The surface this nanobody covers is mostly helical, with hydrophobic and aromatic side chains bordered by short loops and several acidic residues. It belongs to a predicted nucleic acid-binding protein from Pseudomonadota that contains a PIN domain.

Target sequence: MANKTGIDTNVLVRYLTQDDDVQAKIASNFLENLTLENQGFINNVVIVELIWVLSRHYQKPREYIAMILDEILCMPIFTFENKILLTEVLHIYKNSHADFSDILIRKINELNGCQQTVTFDKRAYKQAGMMALTSDFK

Starting nanobody: EVQLVESGGGLVQAGGSLRLSCAASGSFSVLSNTRWYRQAPGKQRELVASISTVESTKYVDSVKGRFTISRDNAENTLYLQMNSLKPEDTAVYYCWDKRLGLGGKNYWGQGTQVTVSS

In silico complex, binder last:
């Protein structure tokens, strides 16, 4: 099994944005030296945080975020908690207006045997396939 | 193997403009950070401008306000618009690309000569 190093969100952000000269150089050097034998591990929390940072702090549109995620998922120097799940969630994200995290929550819950995911969030139950939680819930 | 080909150099009078292009033989990766470098006679190669994956730009102080780096992902081309050119901008200009993944390698273009006469 290849060696792996966990990657925190800010390492990816510094590489992608290059807006801190010192940390961007360090992040770039680290990521550029990853190999098939010494891979970077990116968990689901980091994926969700990365999307939030790009969307909210850097005002990047969904299409651009999707392109970045697609390329990250396809790179052989990276490993993930569940690449197949993330790929499926990204596909749904590209073909809908749903938030990535809402889709991911629903899909993780489905993999764990949940028939439904309930929410108060209008966008989640209208767009991401969750169910509205109301006083009438059975 | 990636090949980078610069074009658009030439002779121009001081105060003039040139637009350099760098075409990649494949496509630029969305994850690529790309740069323009230059090398004047008898000097070391120096960074001129860079553009990040999220299209944030940086410039060396001597060209700020005069040069603009841009990238067209649909055409797989990196540009350097050079305005208000000065004789000290005379150099061979090089395109540079470095990708994540198996290459980890620097890719350099062959260079294009820019000559600014007084």
């Amino acid at each position: 099994m290849a060696n792996k190093t966990g990657i925190d969100t800010n390492v990816l952000v510094r590489y992608l944005t290059q807006d801190d000269d010192v940390q961007a150089k360090i992040a770039s050097n680290f990521l550029e030296n990853l190999t098939l034998e010494n891979q970077g591990f990116i968990n689901n929390v980091v994926i969700v945080e990365l999307i939030w940072v790009l969307s909210r702090h850097y005002q990047k549109p969904r299409e651009y975020i999707a392109m970045i995620l697609d390329e990250i998922l396809c790179m052989p120097i990276f490993t993930f908690e569940n690449k197949i799940l993330l790929t499926e969630v990204l596909h749904i994200y590209k073909n809908s207006h749903a938030d990535f995290s809402d889709i991911l929550i629903r899909k993780i819950n489905e993999l764990n045997g949940c028939q439904q995911t309930v929410t108060f969030d209008k966008r989640a139950y209208k767009q991401a396939g969750m169910m509205a939680l109301t006083s009438d819930f059975k | 193997e990636v090949q980078l080909v610069e074009s658009g150099g030439g002779l121009v009078q001081a105060g003039g403009s040139l637009r350099l292009s760098c075409a990649a033989s494949g496509s630029f990766s969305v994850l690529s950070n790309t740069r323009w470098y230059r090398q004047a006679p008898g000097k070391q190669r120096e960074l001129v401008a860079s553009i990040s994956t999220v299209e944030s730009t940086k410039y060396v102080d001597s060209v700020k306000g005069r040069f603009t780096i841009s990238r067209d992902n649909a055409e797989n081309t990196l540009y350097l618009q050079m305005n208000s050119l000065k004789p000290e901008d005379t150099a061979v200009y090089y395109c540079w690309d470095k990708r994540l993944g198996l290459g980890g390698k620097n890719y350099w273009g062959q260079g294009t000569q820019v000559t600014v006469s007084s």

Numbering runs sequentially along each chain and follows no antibody scheme. At the start, CDR1 lay against target Y15 and the stretch from M67 to M75, CDR2 ran along target L16, T17 and Q18, and CDR3 reached target L31 and E32. The structures and binding effects here are all model predictions, and experiments might show something different.

## Step 1: K98D

All told, the K98D variant was predicted to bind about as well as the starting design. In CDR3, K98 had formed a salt bridge with target E32. Aspartate put a like charge near that glutamate, but its backbone hydrogen-bonded to target Y15, and binder V30 gained packing against target E71. These gains may have offset the lost ion pair. Lysine stayed.

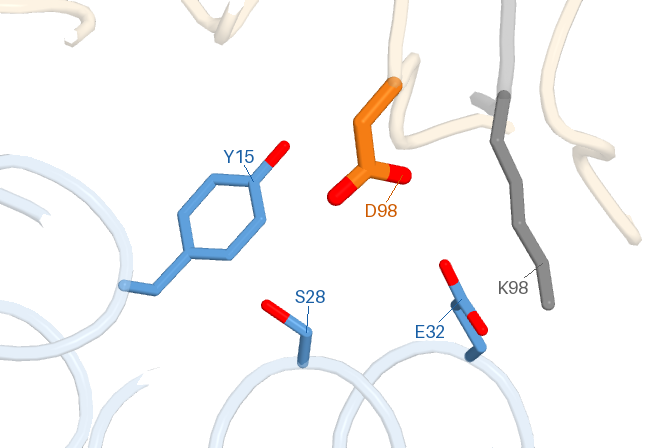
K98D beside target Y15, S28 and E32, with the old side chain in gray, the new one in orange and the target's residues in blue. Each close-up shows one of several predicted models, with close polar atoms joined by dashes; the discussion ignores those that don't recur across predictions.

## Step 2: N106Q

Incorporating N106Q left the predicted affinity essentially unchanged. Neither amide made a lasting contact with the target from this CDR3 position, so the extra methylene had little to act on. The mutation was set aside.

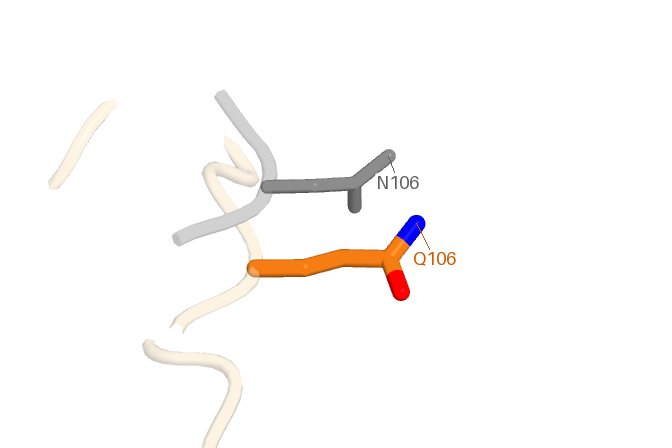
N106Q, with no target residue near enough to be drawn.

## Step 3: L102M

L102M came out as affinity-neutral in the model. This CDR3 leucine only grazed target L36, and the more flexible methionine found no regular partner. Binder V30 gained contact with target E71, to no evident benefit, and leucine was retained.

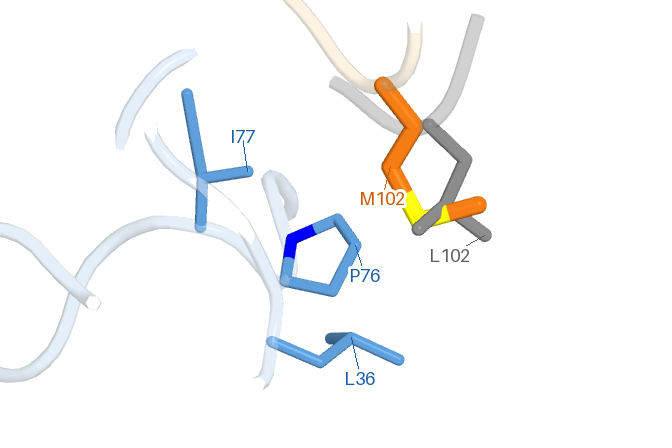
L102M near target L36, P76 and I77.

## Step 4: S52D

The short version for S52D was far worse predicted binding. In CDR2, S52 had hydrogen-bonded to the backbone of target L16 while nestling against T17 and Q18. The variant could not be placed reliably on the target, so there were no new contacts to inspect. Plausibly, a carboxylate could neither replace the hydroxyl as a donor nor tolerate burial against the backbone. Serine stayed.

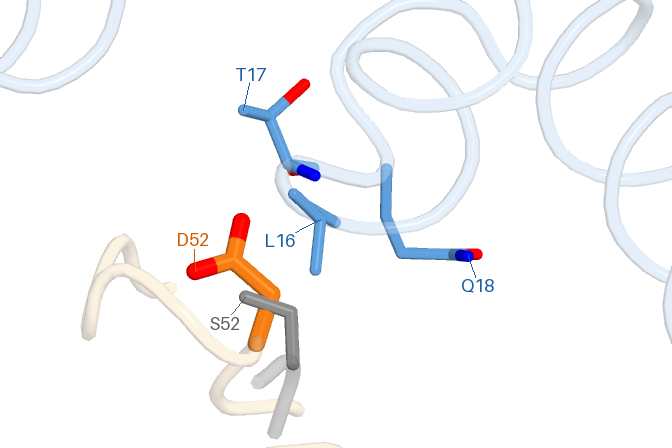
S52D beside target L16, T17 and Q18.

## Step 5: S56H

With S56H, modelled binding held steady. The CDR2 serine had only brushed target T17, whereas the larger histidine rested against target D19. That added contact with a polar residue apparently counted for little, and the mutation was not kept.

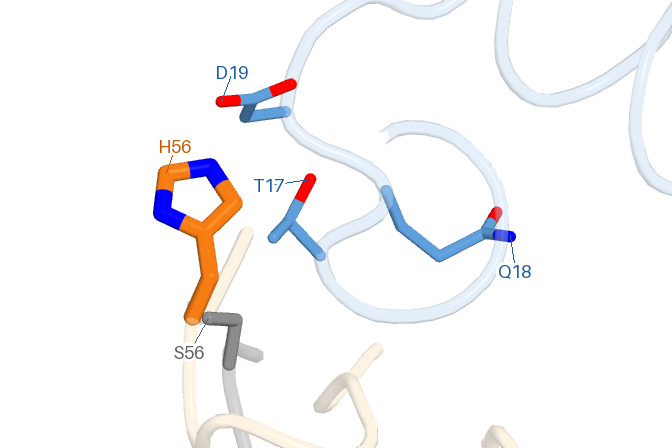
S56H near target T17, Q18 and D19.

## Step 6: T53V

Overall, the T53V variant was predicted to bind far more strongly. In CDR2, T53 had leaned on target L16 and hydrogen-bonded through its backbone to target Y64. Valine kept both interactions, reached target I68 and added a main-chain hydrogen bond with L16.

The two side chains are nearly the same size, with a methyl in place of a hydroxyl. The likely explanation is that a site lined by leucine and isoleucine prefers a nonpolar group, which costs less to take out of water. This became the best design so far.

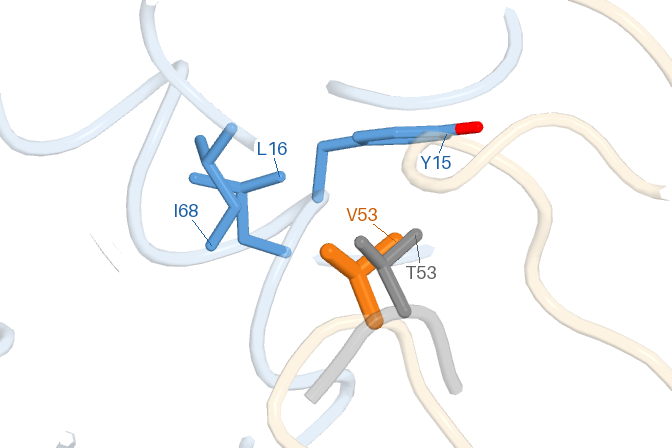
T53V among target Y15, L16 and I68.

## Step 7: G104N

Adding G104N to the T53V design did not appreciably alter computed affinity. The CDR3 glycine had shared a main-chain hydrogen bond with target E32, and asparagine made no persistent contact. Meanwhile binder L102 settled against target L36 and P76, perhaps in compensation. The mutation was not carried forward.

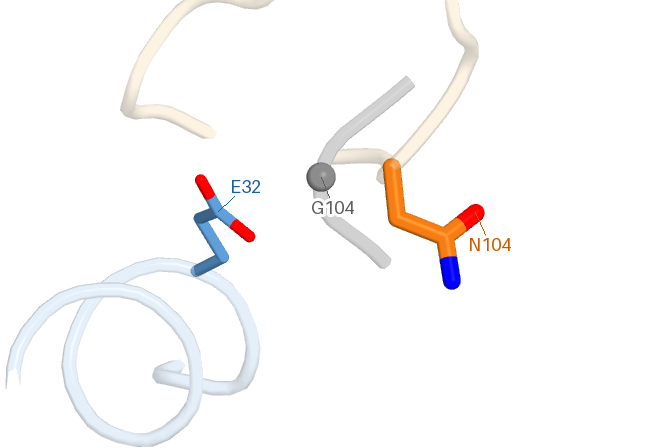
G104N beside target E32.

## Step 8: G103R

The model marked G103R as affinity-reducing. Glycine at this CDR3 position had skimmed target E32 and N33. Arginine only skimmed E32 and formed no salt bridge, despite the complementary charge. Such faint contacts do not explain the loss, although the loop may have needed glycine's flexibility. G103 was retained.

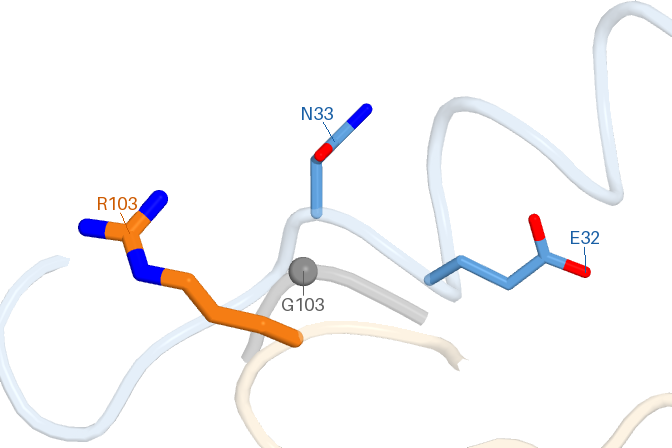
G103R near target E32 and N33.

## Step 9: S29E

In short, S29E meant worse predicted binding. S29 in CDR1 had hydrogen-bonded to target E71, and glutamate lost that bond without finding another partner. Replacing a donor with a negative charge near a carboxylate probably added repulsion as well. Serine stayed.

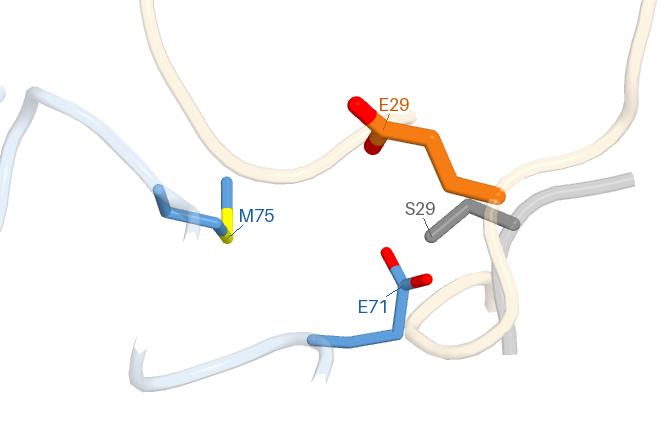
S29E near target E71 and M75.

## Step 10: L100Y

When L100Y was tried, modelled binding dropped steeply. This CDR3 leucine had sat among target Y15, L31, E32 and M75. Tyrosine kept the first three and reached target S28, even hydrogen-bonding to it, but lost M75. The main-chain bond between binder G104 and target E32 also disappeared. The long, polar-tipped ring seems to have fitted poorly enough to disturb the loop, and the mutation was discarded.

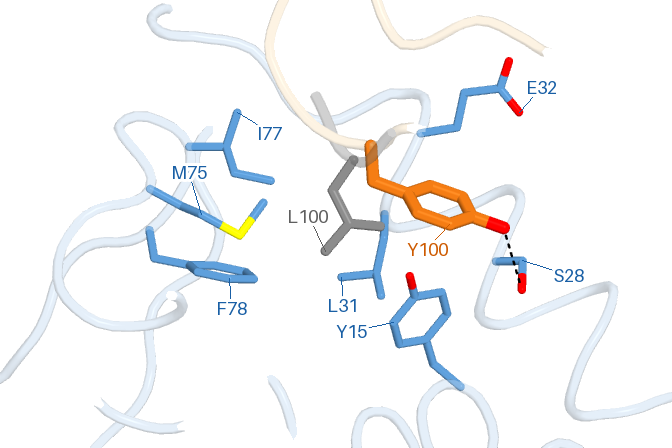
L100Y among target Y15, S28, L31, E32 and M75.

## Step 11: N33L

All told, the N33L variant was predicted to bind more strongly. In the best design so far, N33 of CDR1 had hydrogen-bonded to the backbone of target Y15 and touched Q18. Leucine gave up the bond and lay against both residues, while binder V30 lost contact with target M67. Covering the tyrosine with a nonpolar side chain was presumably worth more than a hydrogen bond that competes with water. N33L was carried forward with T53V.

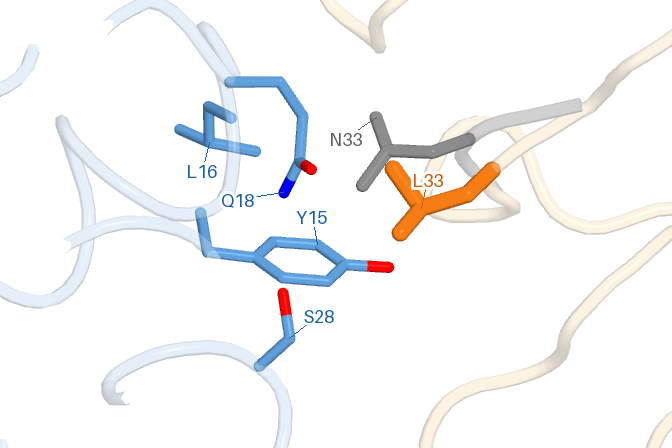
N33L beside target Y15, L16, Q18 and S28.

## Step 12: V53W

Incorporating V53W sharply reduced predicted affinity. Tryptophan kept the main-chain bond to target L16 and the contact with I68, but leaned on Y64 in place of L16 and lost the backbone bond to Y64. Its CDR2 neighbours suffered too: S52 and V54 both lost their hydrogen bonds to target L16, and V54 lost its packing there.

New contacts from binder V54 to target K60 and from binder S56 to target D19 did not make up for this. The indole was probably too bulky and prised the loop away from L16. Valine stayed.

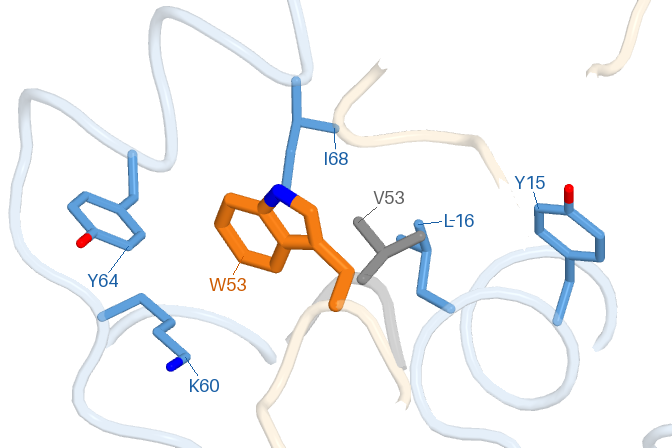
V53W among target Y15, L16, K60, Y64 and I68.

## Step 13: V30I

V30I registered as affinity-neutral in the prediction. The CDR1 valine had touched target I68 and E71, and isoleucine extended this to Y64 and M67. There was evidently room for another carbon along the helix, but filling it brought no clear gain, so valine was retained.

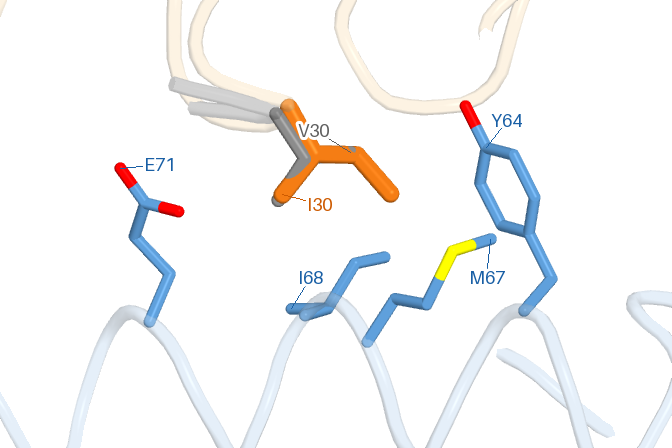
V30I beside target Y64, M67, I68 and E71.

## Step 14: L102F

The upshot for L102F was no real change in expected binding. Leucine at this point rested on target T35. Phenylalanine lay instead against target L36 and P76, with a main-chain hydrogen bond to L34. Together with the methionine result, this suggests a CDR3 position that accepts several hydrophobic shapes. Leucine stayed.

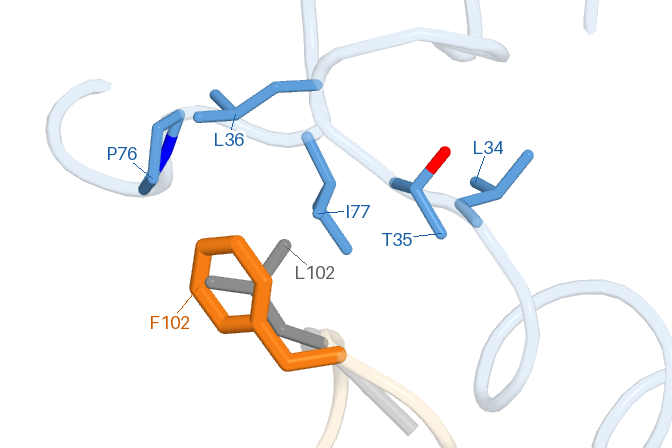
L102F near target L34, T35, L36, P76 and I77.

## Step 15: T34K/G104S/N106Q

With T34K/G104S/N106Q, modelled binding rose. Binder positions 34 in CDR1 and 106 in CDR3 had no stable target contact before or after. S104 sat against target E32, which the glycine by then only grazed. Elsewhere, binder V30 regained target M67 and binder L102 picked up target P76.

A subtle change in how the loops were supported is possible, but no single mutation can take the credit. N106Q had been neutral in an earlier background, and the other two were not tested alone. All three entered the best design so far.

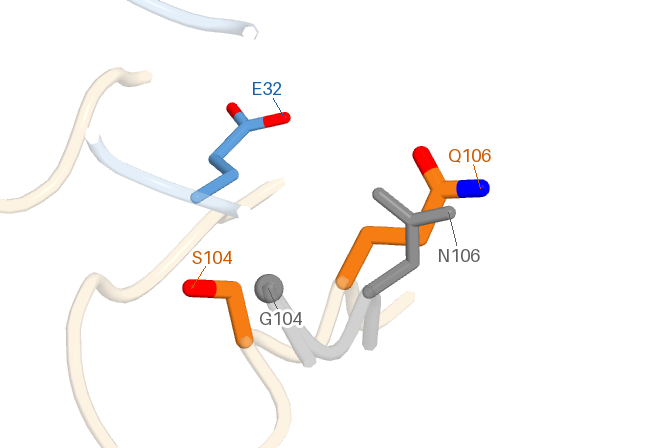
G104S and N106Q, shown with target E32.

## Step 16: V54G

On balance, the V54G variant was predicted to bind far more weakly. This CDR2 valine had fitted against target L16, T17 and Y58. Glycine preserved the backbone hydrogen bonds to target L16 and K60 but lost all of that packing.

Binder N73, in the framework, traded its hydrogen bond to target Y64 for simple contact, while binder L31 reached target I68 and binder S56 bonded to target D19. The emptied space, perhaps with a floppier loop, most likely outweighed those gains. Valine was kept.

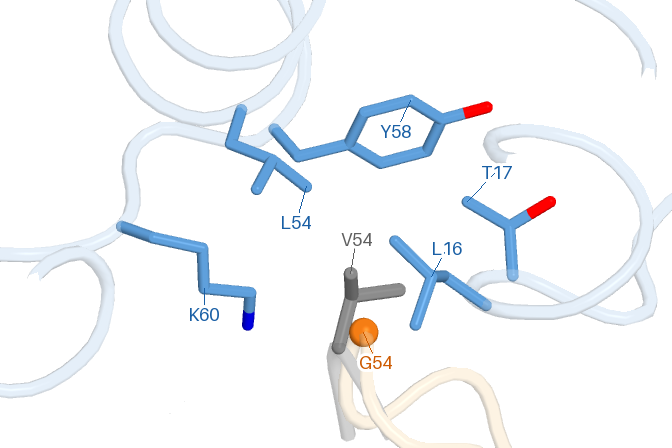
V54G among target L16, T17, L54, Y58 and K60.

## Step 17: S104Y

Introducing S104Y made little difference to computed affinity. The serine's contact with target E32 was lost, and tyrosine found no consistent replacement. This suggests that the contact was not, by itself, the source of the triple mutant's advantage. Serine stayed.

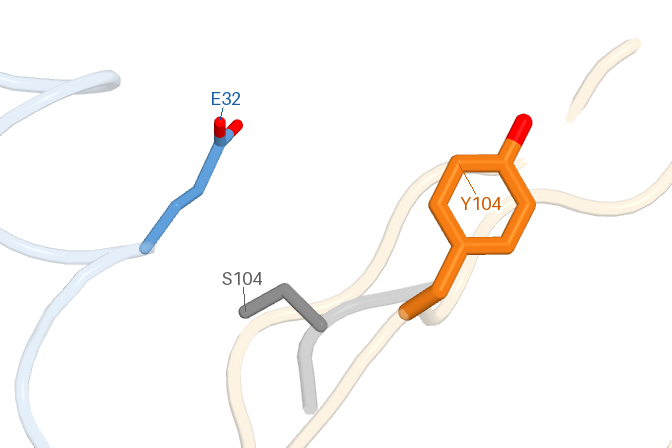
S104Y beside target E32.

## Step 18: L100I

The prediction for L100I was affinity-neutral. Isoleucine lost contact with target E32 but still met Y15, L31 and M75. Set beside the tyrosine result, this points to aliphatic packing against those three residues as the main job of this CDR3 position. Leucine was retained.

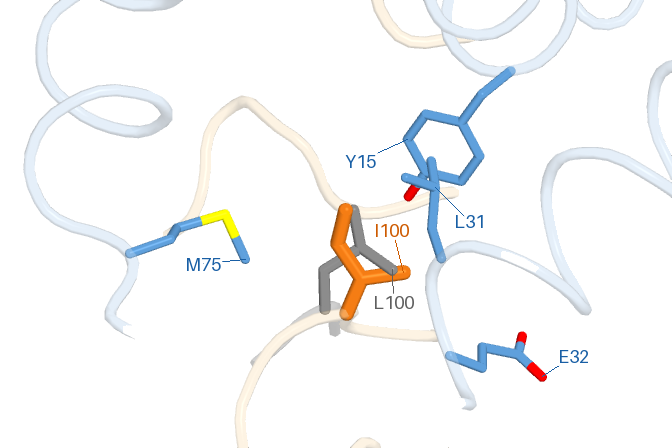
L100I among target Y15, L31, E32 and M75.

## The final design

The best design overall carried N33L/T34K/T53V/G104S/N106Q. It was predicted to bind far better than the starting nanobody, with a confidently modelled interface.

Final sequence: EVQLVESGGGLVQAGGSLRLSCAASGSFSVLSLKRWYRQAPGKQRELVASISVVESTKYVDSVKGRFTISRDNAENTLYLQMNSLKPEDTAVYYCWDKRLGLGSKQYWGQGTQVTVSS

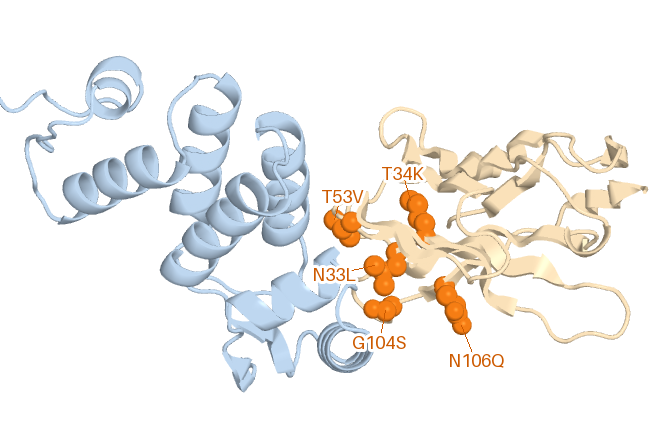
The final complex, with the target in pale blue, the binder in pale orange and the side chains that differ from the start as orange spheres.

## What this target wants from a binder

Above all, the predictions favor a close fit of CDR2 against target L16, T17 and Q18. That means a small hydrogen-bond donor at binder position 52, a compact nonpolar residue at 53 reaching target L16 and I68, and a valine-like side chain at 54 against target L16, T17 and Y58.

They also favor aliphatic residues at binder positions 33 and 100, both touching target Y15, and a donor at binder 29 for target E71. Binder V30 and L31 cover the helix around E71, with isoleucine equally acceptable at 30. Binder positions 56, 98, 102, 104 and 106 tolerated the single mutations tried, without clear gain.

The changes to avoid, by these predictions, are acidic residues at binder 29 or 52, large aromatics at 53 or 100, loss of the side chain at 54, and arginine in place of G103.